User: The starting design is a nanobody against a nucleotidyltransferase, with both chains numbered sequentially.

Target: MKNPEIFLKHILESIIEIENNTKKLKAKEFYQTIYIQDAVIRRLEIIGEAVKNIPKPFRDKYSSIPWIKIAGLRDVLIHNYFGVDIYLVWQIVIKDLPDFKKQVTEILKKK

Nanobody: EVQLVESGGGVVQPGGSLRLSCVASRITFEFHSMAWYRQTPGNQRDWLATISFLGFINYADSVKGRFTVSRDNAKNTVYLQMNSLRPEDTALYYCRDISGDYWGQGTLVTVSS

Backbone model:
Amino acid sequence: MKNPEIFLKHILESIIEIENNTKKLKAKEFYQTIYIQDAVIRRLEIIGEAVKNIPKPFRDKYSSIPWIKIAGLRDVLIHNYFGVDIYLVWQIVIKDLPDFKKQVTEILKKK
Amino acid sequence: EVQLVESGGGVVQPGGSLRLSCVASRITFEFHSMAWYRQTPGNQRDWLATISFLGFINYADSVKGRFTVSRDNAKNTVYLQMNSLRPEDTALYYCRDISGDYWGQGTLVTVSS
């Protein structure tokens, strides 16, 4: 059985890295700064992959976290031939990640 | 233009239940975070519940355990199930698109005997 704590720590690290790249930015600056966009998108993909490695019995214990949608982030964000919806990326960073960080932090505090 | 239309308000006795609906148009609803607020006369709008794009749900302490927010992306609709209603829940209830910062016109809920 994979240790879920390892993947939760990777998720938290990735959220913190996204925050470090986007703190003090306004939406306009994010839309204009491709290297920050790429770094954020890469971290969101890593988060999605880490969620896939957390065992289903563990995910079921924390059902307030939308594990399936998070695991599918890459598919939502990246269209094959039309590129990335950068406005949606920004909305996830601002509106979703703070809640996810809070819940992962709470799980890790329980050991 | 974006429209949010609330419905489901009405008069109910204390202890009763109501389900509010908010139908959104002219947005890509599935990518928006949505919230419910209420307003009593002479007061500011009070936040009640939020359901984010990814599905994170948060409630104000005053309604936690009694109210449930949910969404149906296929119908472009967000719901507020209100149980164990009290006279102090009497208010005008608003739906808000947080992502686009749009408000509905509200639906009135009256809890009285």

How does it sit?

Advisor: All structures and outcomes here are computed predictions, not assay results. The binder meets a largely helical surface. In CDR2, Phe56 nestles among the target's Ile65, Pro66, Ile70, Asp99, Phe100 and Gln103, while Ser52 and the Leu54 backbone hydrogen-bond to target Asp96, and Asn58 to target Asp99. Phe53 and CDR1's Phe31 lean on target Leu88. In CDR3, Ile98 touches target Lys95 and Ser99 hydrogen-bonds to target Gln91.

User: Suppose a candidate changes phenylalanine 31 to isoleucine, leucine 54 to arginine and asparagine 58 to phenylalanine. What happens to binding?

Advisor: It probably weakens, and no reliable pose emerges. Losing Phe31's ring, Leu54's packing or Asn58's hydrogen bond could each contribute.

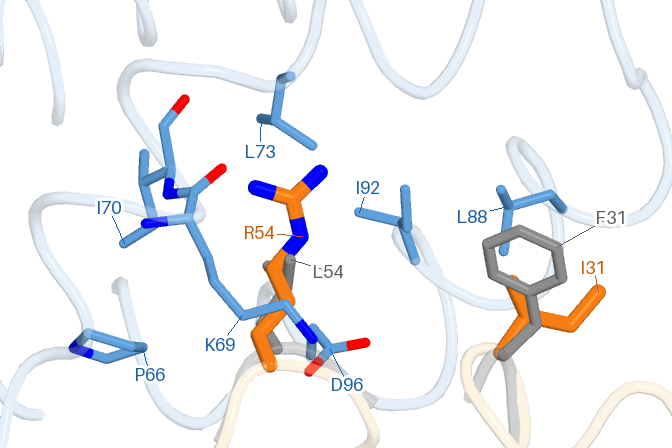
Leucine 54 to arginine and phenylalanine 31 to isoleucine, overlaid on the earlier pose near target Leu88 and Asp96, with old side chains gray, new ones orange and target residues blue. Each close-up shows one of several predicted models, with close polar atoms joined by dashes; the discussion ignores those that don't recur across predictions.

User: With phenylalanine 53 to alanine, is binding tightened or loosened?

Advisor: Loosened, by the look of it, with the pose uncertain. The ring covers target Leu88 and Ile92, which a methyl group presumably cannot replace in this setting.

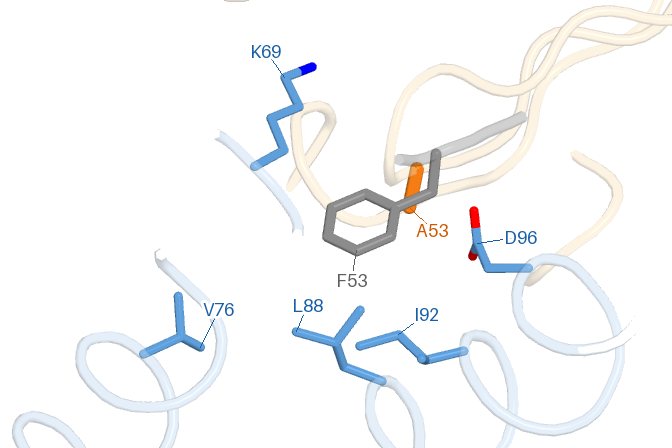
Phenylalanine 53 to alanine, near target Leu88 and Ile92.

User: Do serine 33 to threonine and serine 52 to threonine help, or are they a liability?

Advisor: They improve predicted binding, making this the current lead. Position 33 still grazes target Lys95, and Thr52 keeps the bond to target Asp96. Phe53 gains contact with target Val76, and Leu54 with target Leu73. The added methyls may steady the loops while preserving the hydroxyls.

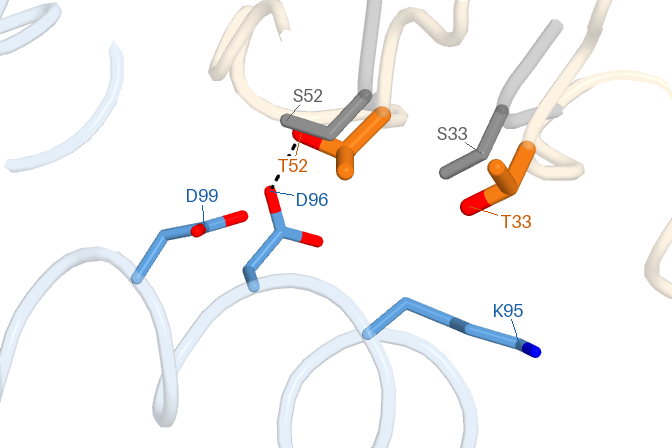
Serine 33 and serine 52 to threonine, near target Lys95 and Asp96.

User: How is binding favourability affected by phenylalanine 29 to tryptophan, threonine 33 to alanine and phenylalanine 56 to tyrosine?

Advisor: It drops sharply in the prediction, leaving no dependable pose. Phe29 has no steady contact and Thr33 only a light one, so crowding Phe56's niche with a hydroxyl is a plausible but unproven cause.

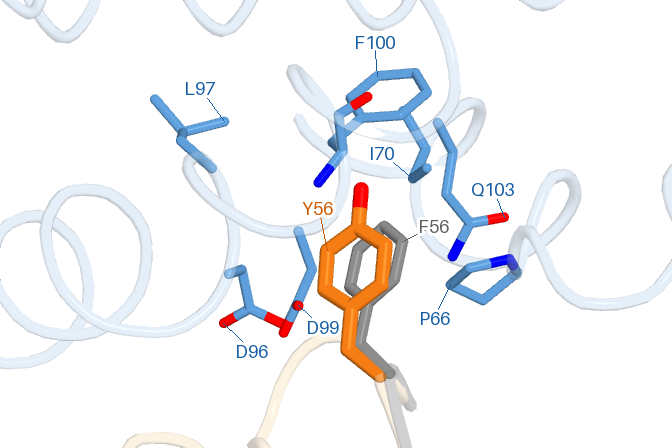
Phenylalanine 56 to tyrosine, overlaid on the earlier pose near target Ile70 and Phe100.

User: Suppose we change isoleucine 98 to glutamate. What follows?

Advisor: Binding likely improves, and this becomes the current lead. Ile98 only brushes target Lys95, whereas Glu98 hydrogen-bonds to it through the backbone, though Leu54 loses target Leu73. An acid may suit the lysine's charge, but no salt bridge appears.

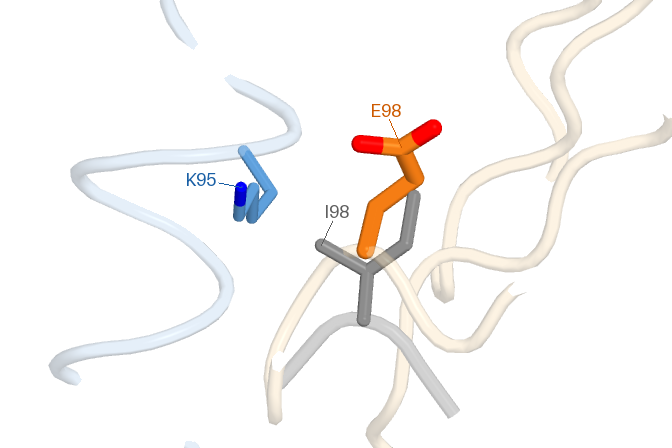
Isoleucine 98 to glutamate, beside target Lys95.

User: Do phenylalanine 53 to isoleucine and phenylalanine 56 to arginine tighten or loosen binding?

Advisor: They appear to loosen it greatly, and the binder cannot be placed with confidence. Both rings lie on hydrophobic target residues, and arginine may suit Phe56's niche poorly despite the aspartates nearby.

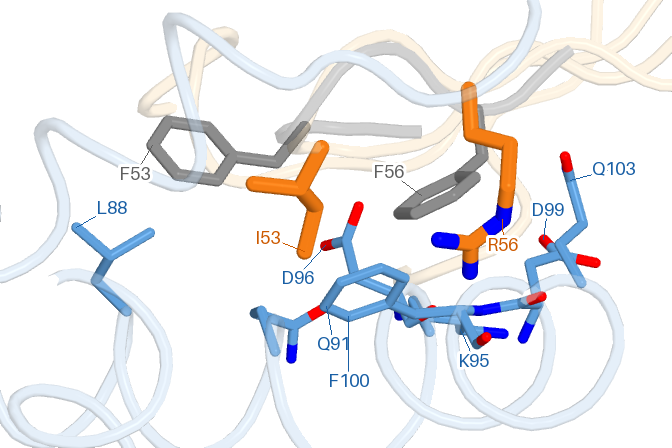
Phenylalanine 53 to isoleucine and phenylalanine 56 to arginine, overlaid on the earlier pose near target Leu88, Asp99 and Phe100.

User: Is phenylalanine 56 to leucine an asset or a liability?

Advisor: A severe predicted liability, with no settled pose. Leucine is hydrophobic too, so the niche from target Pro66 to Phe100 seems to need the ring's size and flat shape.

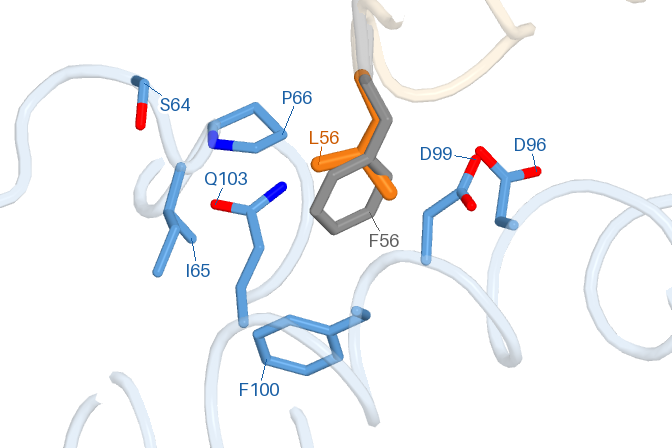
Phenylalanine 56 to leucine, near target Pro66 and Phe100.

User: How does serine 99 to leucine affect favourability?

Advisor: It is predicted to go down. The hydrogen bond to target Gln91 gives way to simple packing, apparently a poor trade in this candidate.

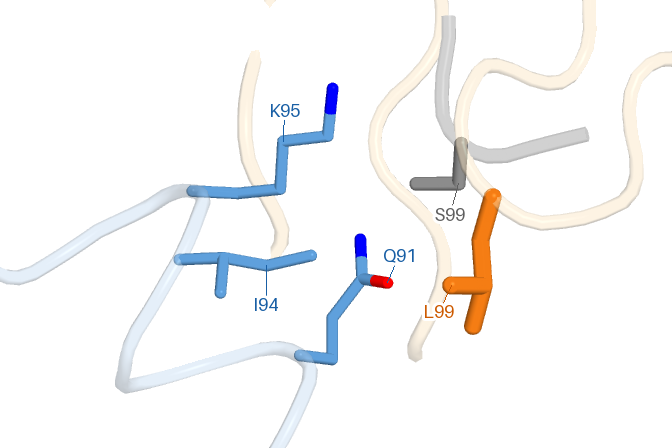
Serine 99 to leucine, near target Gln91, Ile94 and Lys95.

User: Suppose we introduce glycine 55 to lysine and phenylalanine 56 to isoleucine. What happens?

Advisor: Binding probably weakens a great deal, and the pose becomes unclear. Gly55 only skims target Pro66 and Asp96. Losing the neighbouring ring could be explanation enough, though lysine may contribute.

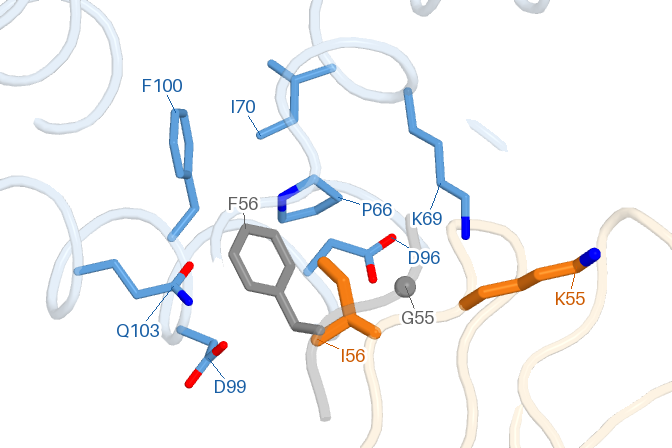
Glycine 55 to lysine and phenylalanine 56 to isoleucine, near target Pro66, Lys69 and Phe100.

User: With phenylalanine 31 to aspartate, is binding tighter or looser?

Advisor: Looser, by the prediction. Phe31 rests on target Tyr87 and Leu88. Aspartate keeps only the leucine contact and sits near target Asp85, which probably repels it.

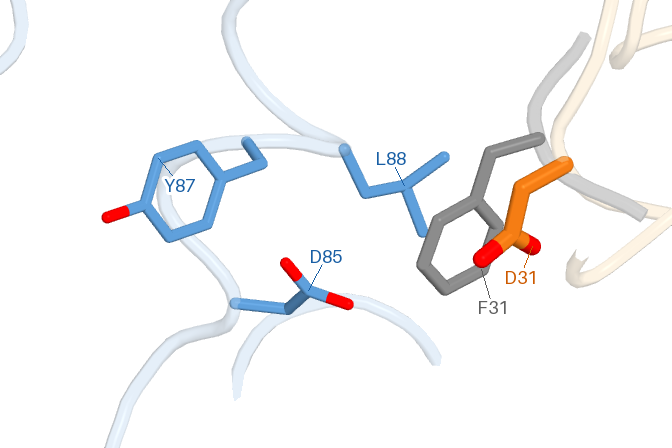
Phenylalanine 31 to aspartate, near target Asp85, Tyr87 and Leu88.

User: Do threonine 52 to lysine, phenylalanine 53 to isoleucine and glycine 55 to lysine help or hurt?

Advisor: They are expected to hurt. Lys52 forms a salt bridge with target Asp99, Ile53 retains target Leu88 and Ile92, and Lys55 reaches target Lys69. But the bonds from Thr52 to target Asp96 and Asn58 to target Asp99 disappear, perhaps outweighing those gains.

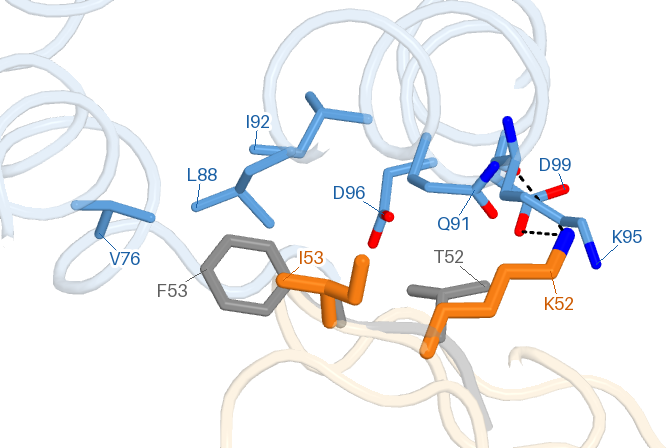
Threonine 52 to lysine and phenylalanine 53 to isoleucine, near target Ile92, Asp96 and Asp99.

User: What do glycine 55 to leucine and isoleucine 57 to leucine do to favourability?

Advisor: It goes up in the prediction, so this is the current lead. Leu55 lies against target Lys69, plausibly along its hydrocarbon stem, while Phe53 loses its backbone bond to that lysine and its contact with target Val76. Position 57 has no steady contact either way, but an indirect contribution is possible.

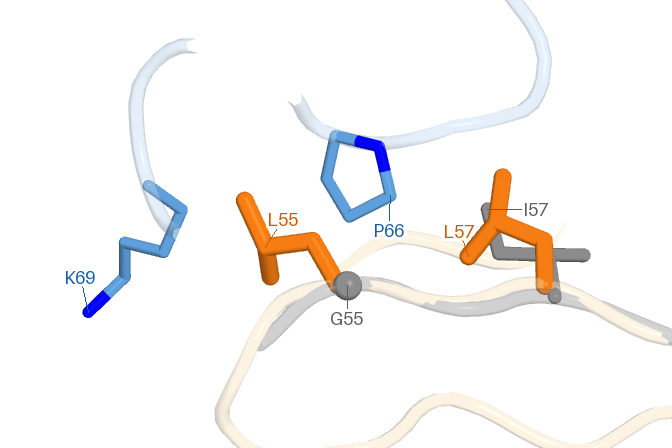
Glycine 55 and isoleucine 57 to leucine, with target Pro66 and Lys69.

User: Suppose phenylalanine 53 to alanine and serine 99 to leucine come together. What then?

Advisor: Binding would likely be much weaker. Ala53 scarcely reaches target Leu88, and Leu99 cannot keep serine's bond to target Gln91. Elsewhere, His32 loses a hydrogen bond to target Tyr87, and Leu55 leaves target Lys69.

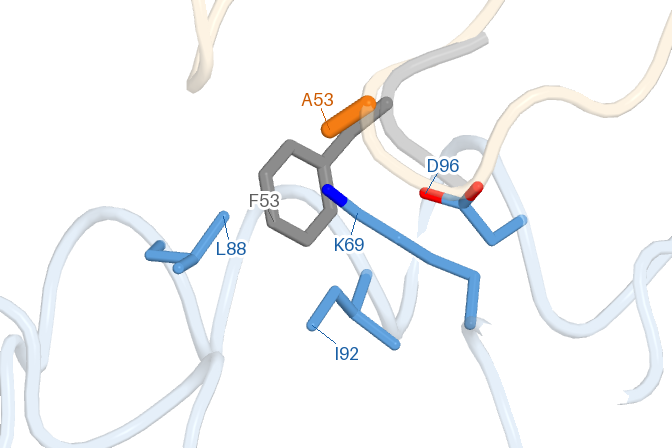
Phenylalanine 53 to alanine, near target Lys69, Leu88 and Ile92.

User: Does threonine 28 to asparagine tighten or loosen binding?

Advisor: Seemingly neither, so the current lead stays. This CDR1 position makes no lasting target contact with either side chain.

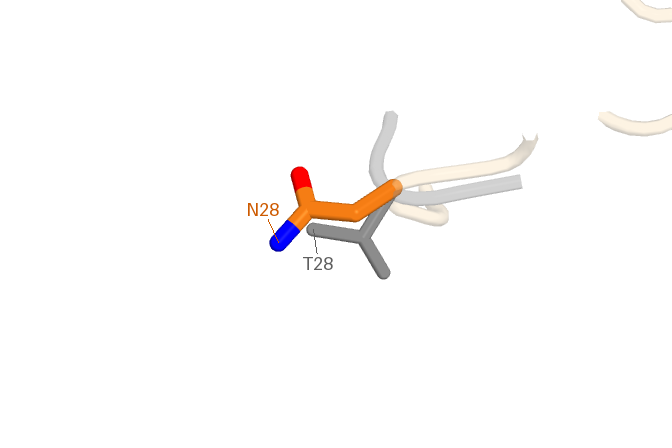
Threonine 28 to asparagine, with no target residue close enough to draw.

User: Are leucine 55 to isoleucine, phenylalanine 56 to tyrosine and serine 99 to arginine a gain or a liability?

Advisor: A large predicted liability. The pose shifts: Tyr56 leaves the niche for target Lys95, and Ile55 moves onto target Pro66 and Phe100. Arg99 trades target Gln91 for a salt bridge with target Asp85, which apparently cannot offset the rearrangement.

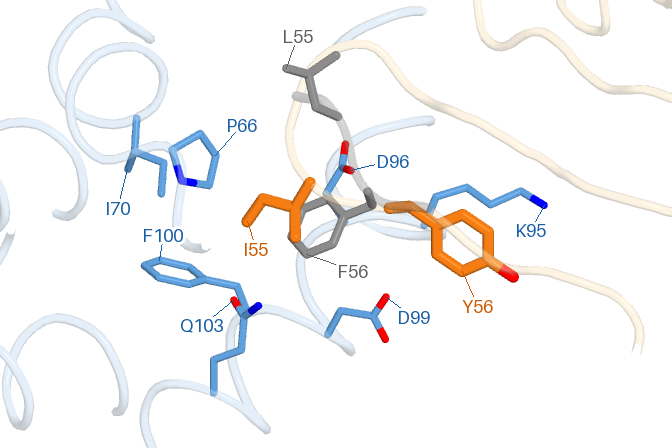
Leucine 55 to isoleucine and phenylalanine 56 to tyrosine near target Pro66, Lys95 and Phe100, with the old binder overlaid on the new pose.

User: How is favourability affected by phenylalanine 29 to valine, phenylalanine 53 to alanine and serine 99 to leucine?

Advisor: It is predicted to rise, making this the current lead. Ala53 contributes little contact, but Leu99 now spreads across target Gln91, Ile94 and Lys95. Glu30 gains a salt bridge to target Lys69, and Thr33 a backbone bond to target Gln91.

Only Val29 separates this candidate from the much poorer alanine and leucine pairing. It has no steady target contact, so it may act by reshaping CDR1.

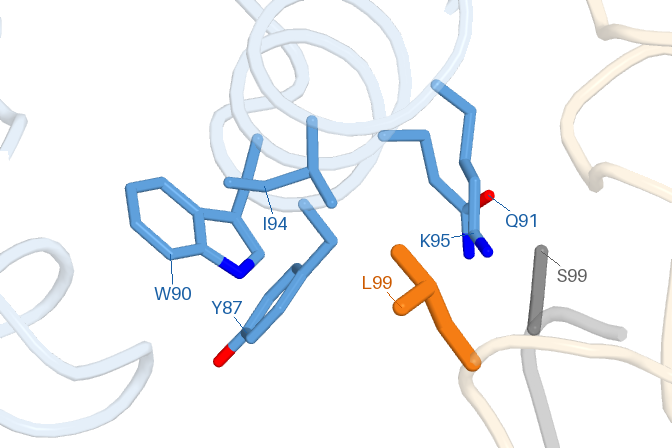
Serine 99 to leucine, beside target Gln91, Ile94 and Lys95.

User: Suppose we change threonine 33 to serine, leucine 55 to glycine and leucine 99 to threonine. What happens?

Advisor: Binding probably weakens considerably. Ser33 loses the backbone bond to target Gln91, Gly55 gives up target Lys69, and Thr99 keeps only target Gln91. The combined losses seem to outweigh a new salt bridge from Glu98 to target Lys95.

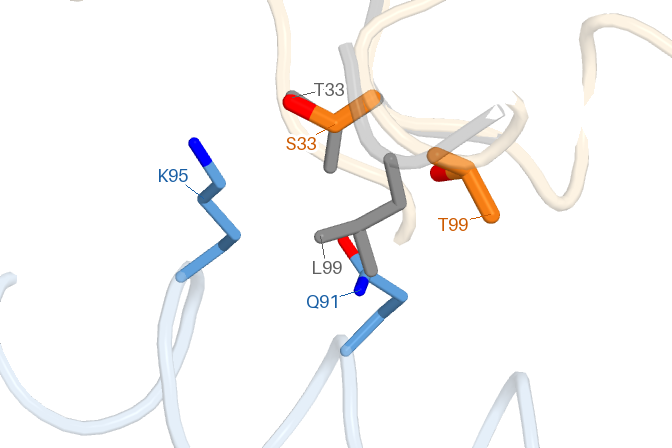
Threonine 33 to serine and leucine 99 to threonine near target Gln91 and Lys95, with the old binder overlaid on the new pose.

User: Which candidate is best overall?

Advisor: The one carrying Val29, Thr33, Thr52, Ala53, Leu55, Leu57, Glu98 and Leu99. It is predicted to bind far better than the start, with a confidently modelled interface.

Final design: EVQLVESGGGVVQPGGSLRLSCVASRITVEFHTMAWYRQTPGNQRDWLATITALLFLNYADSVKGRFTVSRDNAKNTVYLQMNSLRPEDTALYYCRDELGDYWGQGTLVTVSS

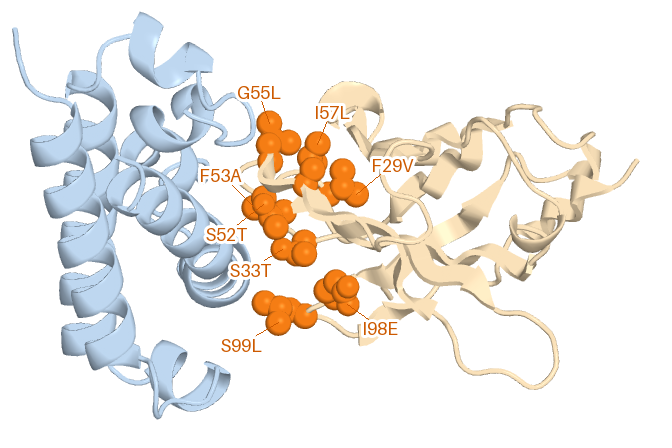
The final complex, with the target pale blue, the binder pale orange and side chains that differ from the start as orange spheres.

User: What does this target want from a binder?

Advisor: Above all, the predictions favour phenylalanine at binder position 56, against target Pro66, Ile70 and Phe100. Every candidate replacing it fares far worse. They also favour small polar side chains, Thr52 and Asn58, bonding to target Asp96 and Asp99, and glutamate at 98.

Hydrophobic packing surrounds these: Phe31 on target His79 and Leu88, Leu54 on target Leu73 and Ile92, and Leu55 on target Lys69, which also pairs with Glu30. Thr33 and Leu99 cover target Gln91 and Lys95, though Leu99 and Ala53 are favoured only together with Val29.

The predictions argue against an acid at 31, near target Asp85, and against chasing salt bridges at the expense of existing packing and hydrogen bonds.